Researcher: The target is an HPt domain-containing protein from Rhizobiales bacterium UBA3134, possibly just one domain of it. The binder is a nanobody, numbered sequentially along its chain.

Target: MEYSMIELDVLDRNTFGDRQLRDEVLGLFRQQSLELMARLEATTSATDWKISAHKLKGSALGIGAQTVAQLAAQVEQAFFSDNLSSRDAALAPLRRAVEATNREISGLLA

Starting nanobody: DVQLQESGGGLVQAGGSLRLSCAASGSDDIPKLVGWWRQAPGKEREFVARILLGSNIKLADSVKGRFTISIDSAENTLALQMNRLKPEDTAVYYCFAYPFQLYWGQGTQVTVSS

Here is the predicted structure of the unmutated complex.
């Protein structure tokens, strides 16, 4: 099985080659990424938007999820909008990347 | 960002004890995962111990029965109690923490003389 959303050498380096720790960190990312996406989609605060995007970016970098990290960085730098349609459009690429990454994580943890 | 500071390393005779501490600064998030690694000169990094979700403890087989990992709630620090130390325990010890991403410290040297 080929995994393209996660740079496995980065993940292994950051988890010191320990398979159980790797799996624990991946499970934490899967849970946290969904929570942070839900906050981004529901928040009414520009501060909460920026913090949530920042945390998702850092969490993604820690597991080598570069696409999620890059898209989260773009969201972090974007202006927050009260317009739900504009916000949904801005988040759509990030949402898809998180979903794709979490599908690969589920495959790795199965 | 988060900074981790180890302390408590040093030189000890075989059979002795040391207690390592790790303090975090720069974030108010409660870490979901905390622990310790070590690396001896010329050797691969080795997992030592971790606490998951505040209560789920794992120790490496090589240190079970000799090392204890805990959170000191009074000092709000991660601790590693190392008893019955062996020369093979000589290494740089690193703490790590996962508040929202994985951070690690710069290490503290532990040297166990025979």

How does the starting design sit?

Modeller: Every structure and binding effect here is a computed prediction, not a measurement. The nanobody lies against a mostly helical face. In its CDR3 loop, Y98 rests on target V25 and L28 and hydrogen-bonds to target S59, while the backbone of F100 bonds to target Q32 and S59. Binder L33, W37 and F96 gather around target L21. Salt bridges join binder D29 to target K55 and binder R50 to target E24.

Researcher: The first trial is S55V, in CDR2, where the serine has no steady contact with the target. Does the variant hold on more tightly?

Modeller: Seemingly not; its predicted grip stays similar. Valine makes no lasting contact either, which probably explains the indifference. The starting design remains the baseline, the best so far.

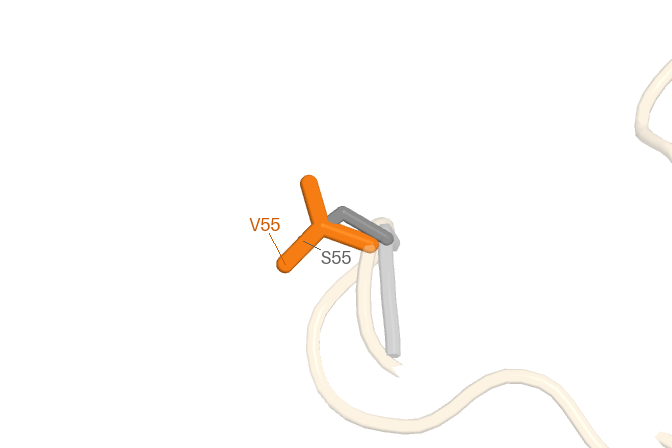
Binder replacement S55V has no target residue near enough to draw; close-ups show old side chains in gray, new ones in orange and target residues in blue. In every panel, a dashed line is a polar contact in that particular model; a bond that most other predictions lack is treated as absent in the text.

Researcher: In Y98R/L102V, the tyrosine touches target V25, L28 and S59, and the leucine touches target N14. How does this stack up against the baseline?

Modeller: Far behind in predicted binding. The variant has no reliable placement on the target, so I can't describe new contacts. Putting a charge against greasy residues could be costly, but the shorter valine may contribute too.

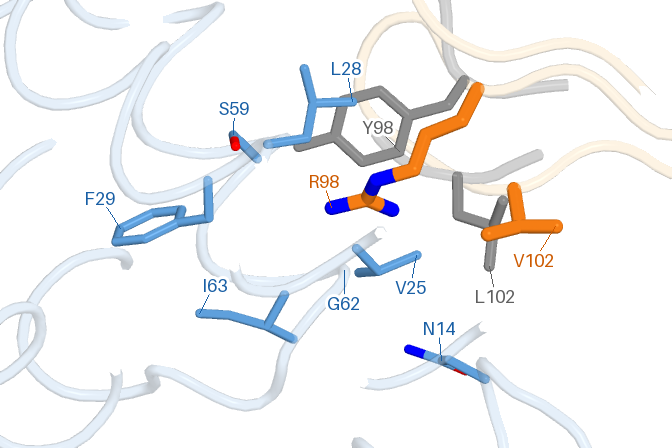
Y98R/L102V with target N14, V25, L28 and S59.

Researcher: Y98R/L102Y changes the same two residues, with their same starting contacts. Would it hurt the binder's grip?

Modeller: Yes, it is predicted to weaken binding greatly. R98 keeps target V25 and the bond to S59 but loses L28, while Y102 bonds to the backbone of target N14. Arginine is common to both setbacks, hinting that it covers this hydrophobic patch poorly, though it isn't isolated.

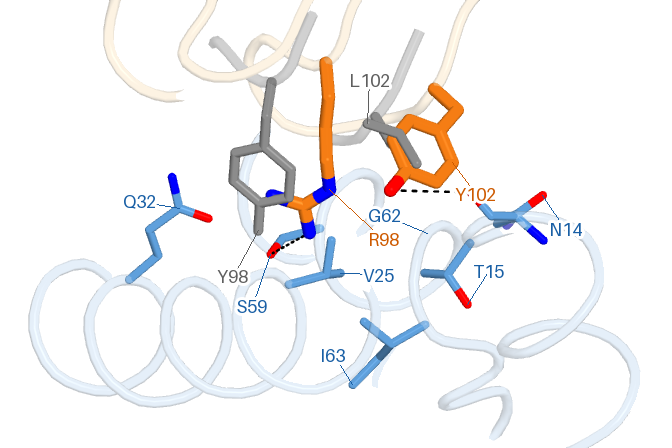
Y98R/L102Y with target N14, T15, V25 and S59.

Researcher: Q101R replaces a CDR3 glutamine lying against target G58. Does it bind more tightly than the baseline?

Modeller: Yes, the prediction is tighter binding, and Q101R is carried forward. Arginine touches both G58 and S59 of the target. No salt bridge appears, so the benefit may come from a longer side chain lying across these small residues.

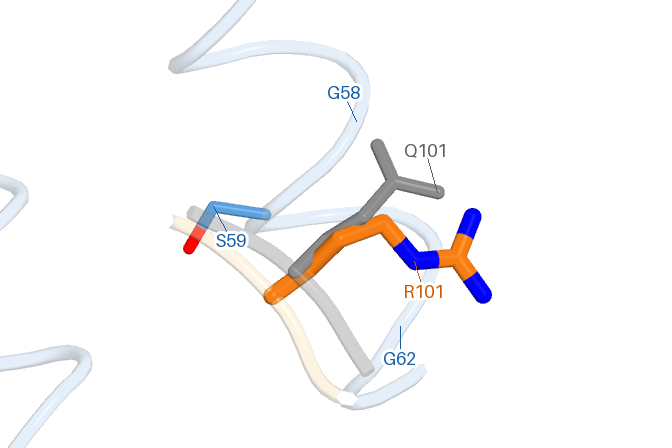
Q101R with target G58, S59 and G62.

Researcher: Next is P31I/L52K. In the baseline, P31 in CDR1 has no stable target contact, and L52 in CDR2 just grazes target L28. Is the hold any tighter?

Modeller: Seemingly yes, by the prediction, and both replacements join the baseline. K52 forms a salt bridge with target E24, while I31 stays out of contact. Binder F47 gains a backbone bond to target F16, though Y98 loses its bond to target S59. The charge pairing is a plausible reason, but removing proline could also reshape CDR1.

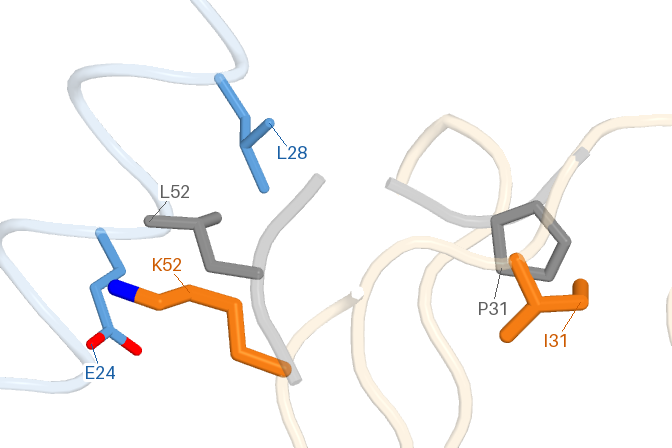
P31I/L52K with target E24 and L28.

Researcher: F100Y adds a hydroxyl to the ring lying on target K55, at the residue whose backbone bonds to target Q32 and S59. How does it compare?

Modeller: Roughly level in predicted binding, so the baseline stands. Tyrosine makes the same contacts, and its hydroxyl apparently finds no partner.

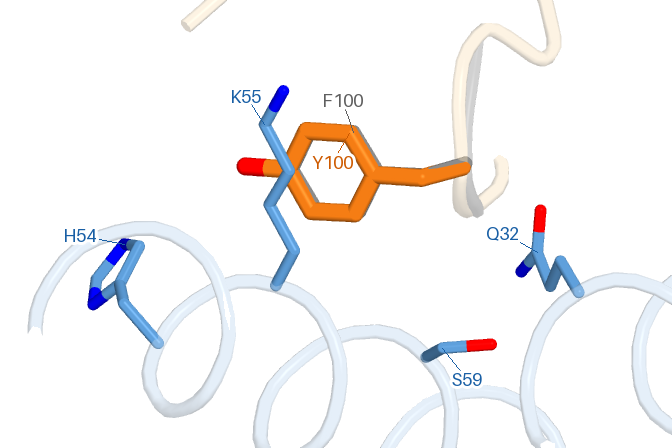
F100Y with target Q32, H54, K55 and S59.

Researcher: In F96Y/L102F, both old residues now touch target F16, and L102 also touches target V25. Would this harm binding?

Modeller: Yes, the expected loss is large. Y96 still meets target F16, and F102 lies on target N14, T15 and V25. The bridge from binder K52 to target E24 disappears. The added bulk may unsettle the fit, but I can't assign that to either replacement.

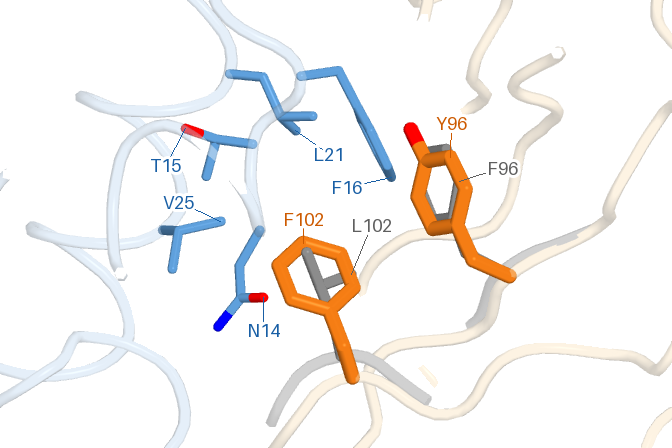
F96Y/L102F with target N14, T15, F16, L21 and V25.

Researcher: K32V/R50H changes a CDR1 lysine resting on target L28 and the CDR2 arginine paired with target E24. Does it bind more tightly than the baseline?

Modeller: No, predicted binding is much weaker. V32 still reaches target L28, but H50 only brushes target E24. Histidine is shorter and mostly uncharged, so it may be a poor partner for the glutamate, although the valine could share the blame.

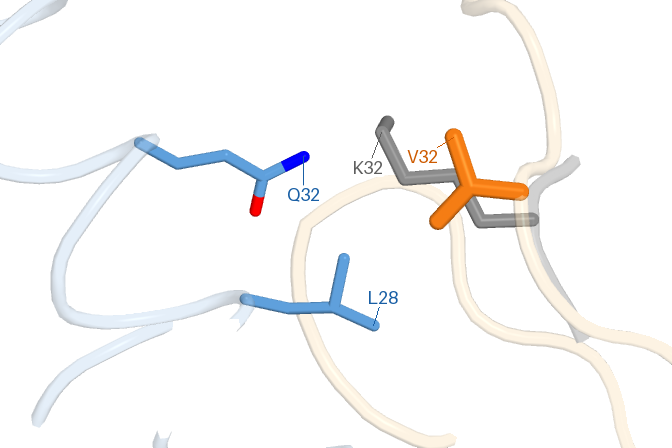
K32V with target L28 and Q32.

Researcher: F100D puts an acid in place of the ring on target K55, where the backbone bonds to target Q32 and S59. Does it hold on better?

Modeller: Seemingly not; the modelled grip loosens sharply. Aspartate keeps only the backbone bond to target S59 and forms no salt bridge with target K55. That lysine seems better served by a broad surface against its hydrocarbon stem than by a short, oppositely charged neighbour.

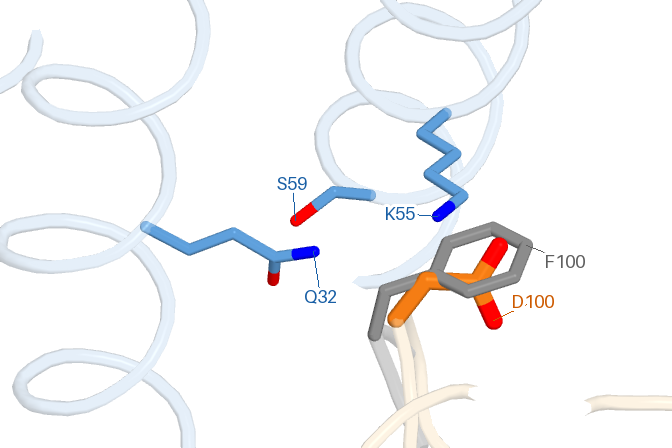
F100D with target Q32, K55 and S59.

Researcher: R50Y/F96M replaces the arginine bridging to target E24 and the phenylalanine on target F16. Where does it stand against the baseline?

Modeller: About level in the prediction, and it isn't adopted. Y50 lies against target E24 and hydrogen-bonds to it, while M96 only skims target L21. A neutral donor with enough reach can apparently stand in for that salt bridge, at least in this pairing.

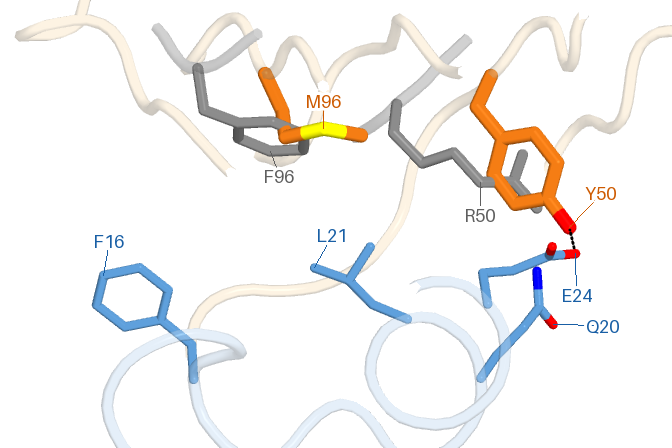
R50Y/F96M with target F16, Q20, L21 and E24.

Researcher: Consider F100P/L102Y. F100 touches target Q32, K55 and S59, and L102 sits on target F16 and V25. Would the grip suffer?

Modeller: Yes, severely, according to the prediction. The nanobody shifts on the target. P100 keeps target K55 and S59 but loses Q32, and Y102 reaches target N14, V25 and G62. Proline restricts the backbone and tyrosine adds bulk, so either could displace the loop.

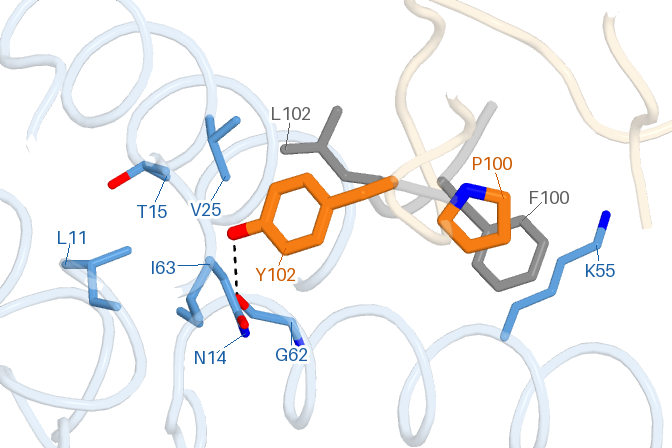
F100P/L102Y with target N14, V25, K55 and G62.

Researcher: In K58G/F100L, the CDR2 lysine now forms a salt bridge with target D18 and touches target Q20. F100 again meets target Q32, K55 and S59. Is binding tighter than the baseline's?

Modeller: No, it is computed to be far weaker. Binder G58 makes no steady contact, and L100 keeps target K55 and S59 but loses the bond to Q32. Both the missing charge pair and the missing ring may matter.

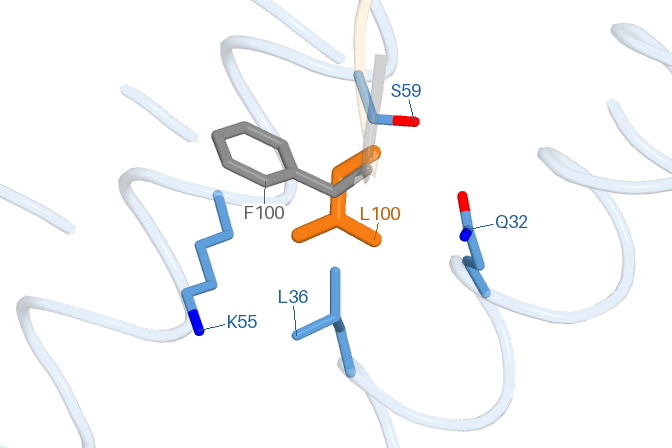
F100L with target Q32, L36, K55 and S59.

Researcher: Y98Q/L102I changes the tyrosine now on target V25, L28 and Q32, and the leucine on target F16 and V25. Does it cling more tightly?

Modeller: Seemingly not; the predicted grip is far looser, and the binding position is too uncertain to read contacts from. Polar glutamine probably can't cover the patch as a ring does, though isoleucine's branching could also interfere.

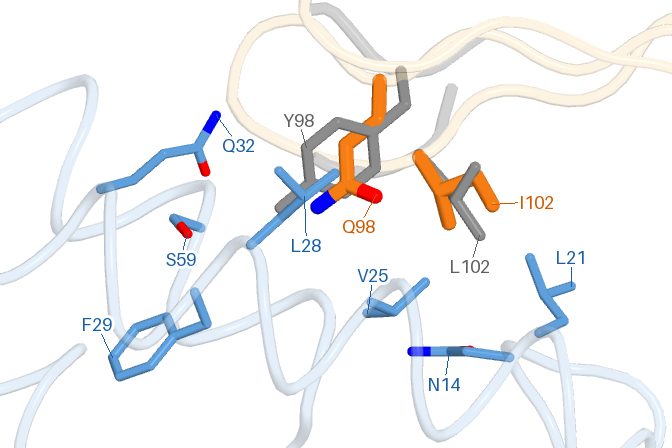
Y98Q/L102I with target N14, V25, L28 and Q32.

Researcher: Y98M/R101D replaces that tyrosine on target V25, L28 and Q32, along with the arginine against target G58. How does it measure up?

Modeller: Far behind the baseline in predicted binding. M98 keeps target V25 and L28 but loses Q32, including a hydrogen bond, and D101 still touches target G58. Hydrophobicity alone may be insufficient at 98, or the short acid may suit 101 poorly.

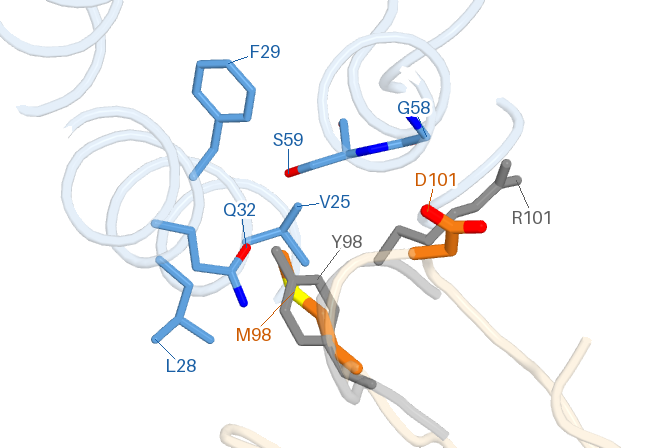
Y98M/R101D with target V25, L28, Q32 and G58.

Researcher: K58T changes only the binder lysine that meets target D18 and Q20. Would it hurt?

Modeller: Yes, binding is predicted to weaken. Threonine makes no lasting target contact. This single replacement suggests that the lysine's reach and charge are useful, and that losing them contributed to the drop with K58G/F100L.

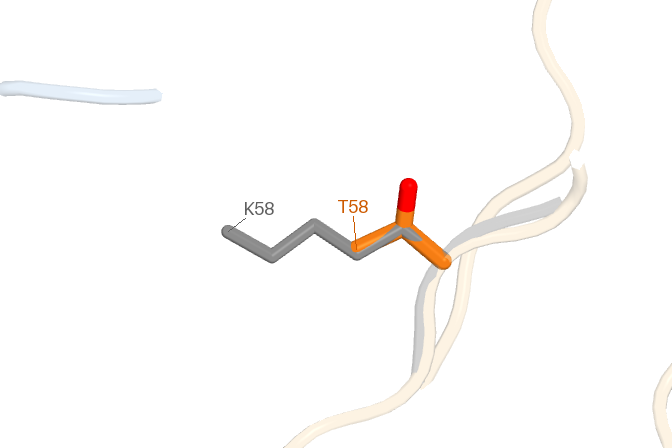
K58T, with the old binder laid onto the new pose and no target residue near enough to draw.

Researcher: R50Y/L102I replaces the partner of target E24 and the leucine on target F16 and V25. Does it bind more tightly than the baseline?

Modeller: No, the expected binding is weaker. Y50 hydrogen-bonds to target Q20 and E24, but I102 touches only target L21, and binder K58 loses its bridge to target D18. Since R50Y was tolerated alongside F96M, isoleucine is a suspect, though the methionine may have compensated there.

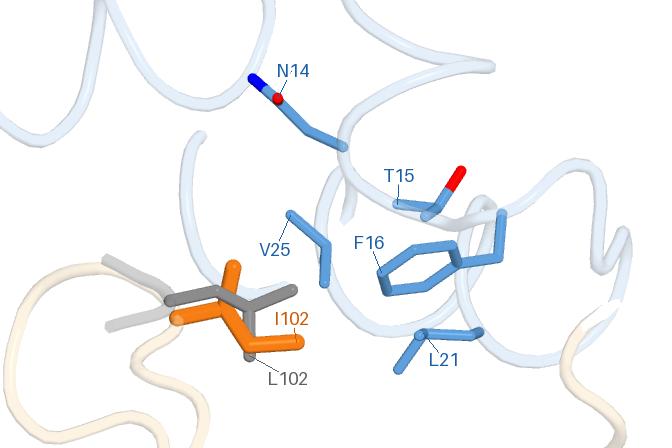
L102I with target F16, L21 and V25.

Researcher: In F100Y/L102M, the phenylalanine meets target Q32, K55 and S59, and the leucine meets target F16 and V25. Does this variant hold on more tightly?

Modeller: Seemingly yes; predicted binding improves, and both enter the baseline. Y100 lies on target Q32 and K55 and keeps the backbone bond to S59. M102 stretches across target N14, T15, V25 and G62. F100Y alone was level, which points to methionine, at least beside Y100. The rings tried at 102 reached similar residues, so flexibility may be its advantage. Binder F47 loses its bond to target F16, as in many weaker variants, so that loss explains little by itself.

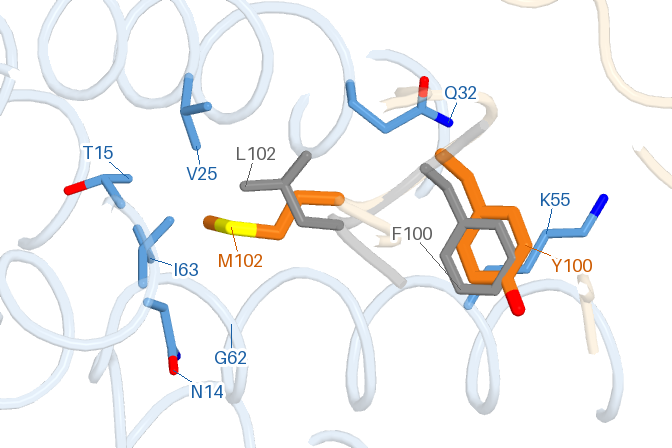
F100Y/L102M with target N14, T15, V25, Q32, K55 and G62.

Researcher: Y98V shortens the side chain that now covers target V25 and L28 and bonds to target S59. How does it compare with the baseline?

Modeller: Far behind, by the prediction. Valine reaches only target L28, and binder Y100 and R101 each lose a contact too. Here position 98 is isolated, and the tyrosine seems both to span the patch and to support the loop around it.

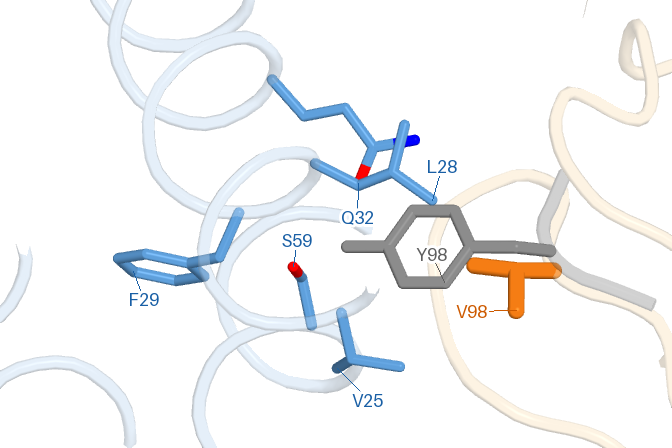
Y98V with target V25, L28, F29, Q32 and S59.

Researcher: Y100R/R101E replaces the tyrosine touching target Q32, K55 and S59, and the arginine on target G58 and S59. Would it damage the grip?

Modeller: Yes, a large loss is predicted. R100 loses target Q32, E101 retains only target G58, and binder Y98 no longer bonds to target S59. A positive charge beside target K55 may be unfavorable, as may the acid at 101; their effects can't be separated.

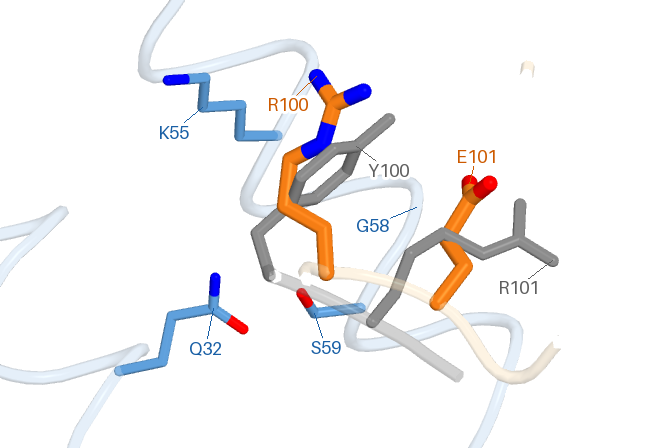
Y100R/R101E with target Q32, K55, G58 and S59.

Researcher: Which design comes out best overall?

Modeller: The one carrying P31I/L52K/F100Y/Q101R/L102M. It is predicted to bind far better than the start, with a confidently modelled interface.

Final nanobody: DVQLQESGGGLVQAGGSLRLSCAASGSDDIIKLVGWWRQAPGKEREFVARIKLGSNIKLADSVKGRFTISIDSAENTLALQMNRLKPEDTAVYYCFAYPYRMYWGQGTQVTVSS

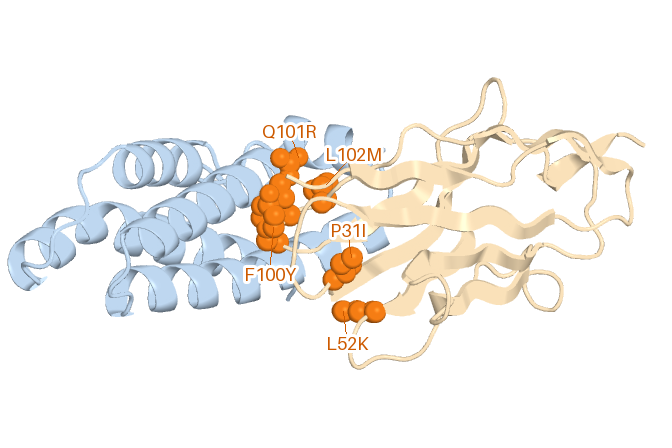
The whole final complex, with the target pale blue, the binder pale orange and side chains that differ from the start as orange spheres.

Researcher: So what does this target want from a binder?

Modeller: The predictions favor an interface centred on CDR3. They prefer tyrosine at 98, spanning target V25 and L28 and bonding to S59, and phenylalanine or tyrosine at 100, lying along target K55. They favor a long arginine at 101 over target G58 and S59, and a flexible methionine at 102 between target N14, T15, V25 and G62.

In CDR2, they favor lysine at 58 near target D18 and Q20, and arginine, or possibly tyrosine, at 50 for target E24. Binder I31 and K52 helped as a pair, but the K52 salt bridge is absent from the final model, so the reason is uncertain. Binder D29 pairs with target K55, and framework W37 and W104 cover target L21, though these three were never varied.

The predictions disfavor losing the ring at 98 or 100 and shortening binder K58. Acids at 101, and rings, valine or isoleucine at 102, also look worth avoiding, with less certainty because each came with another replacement.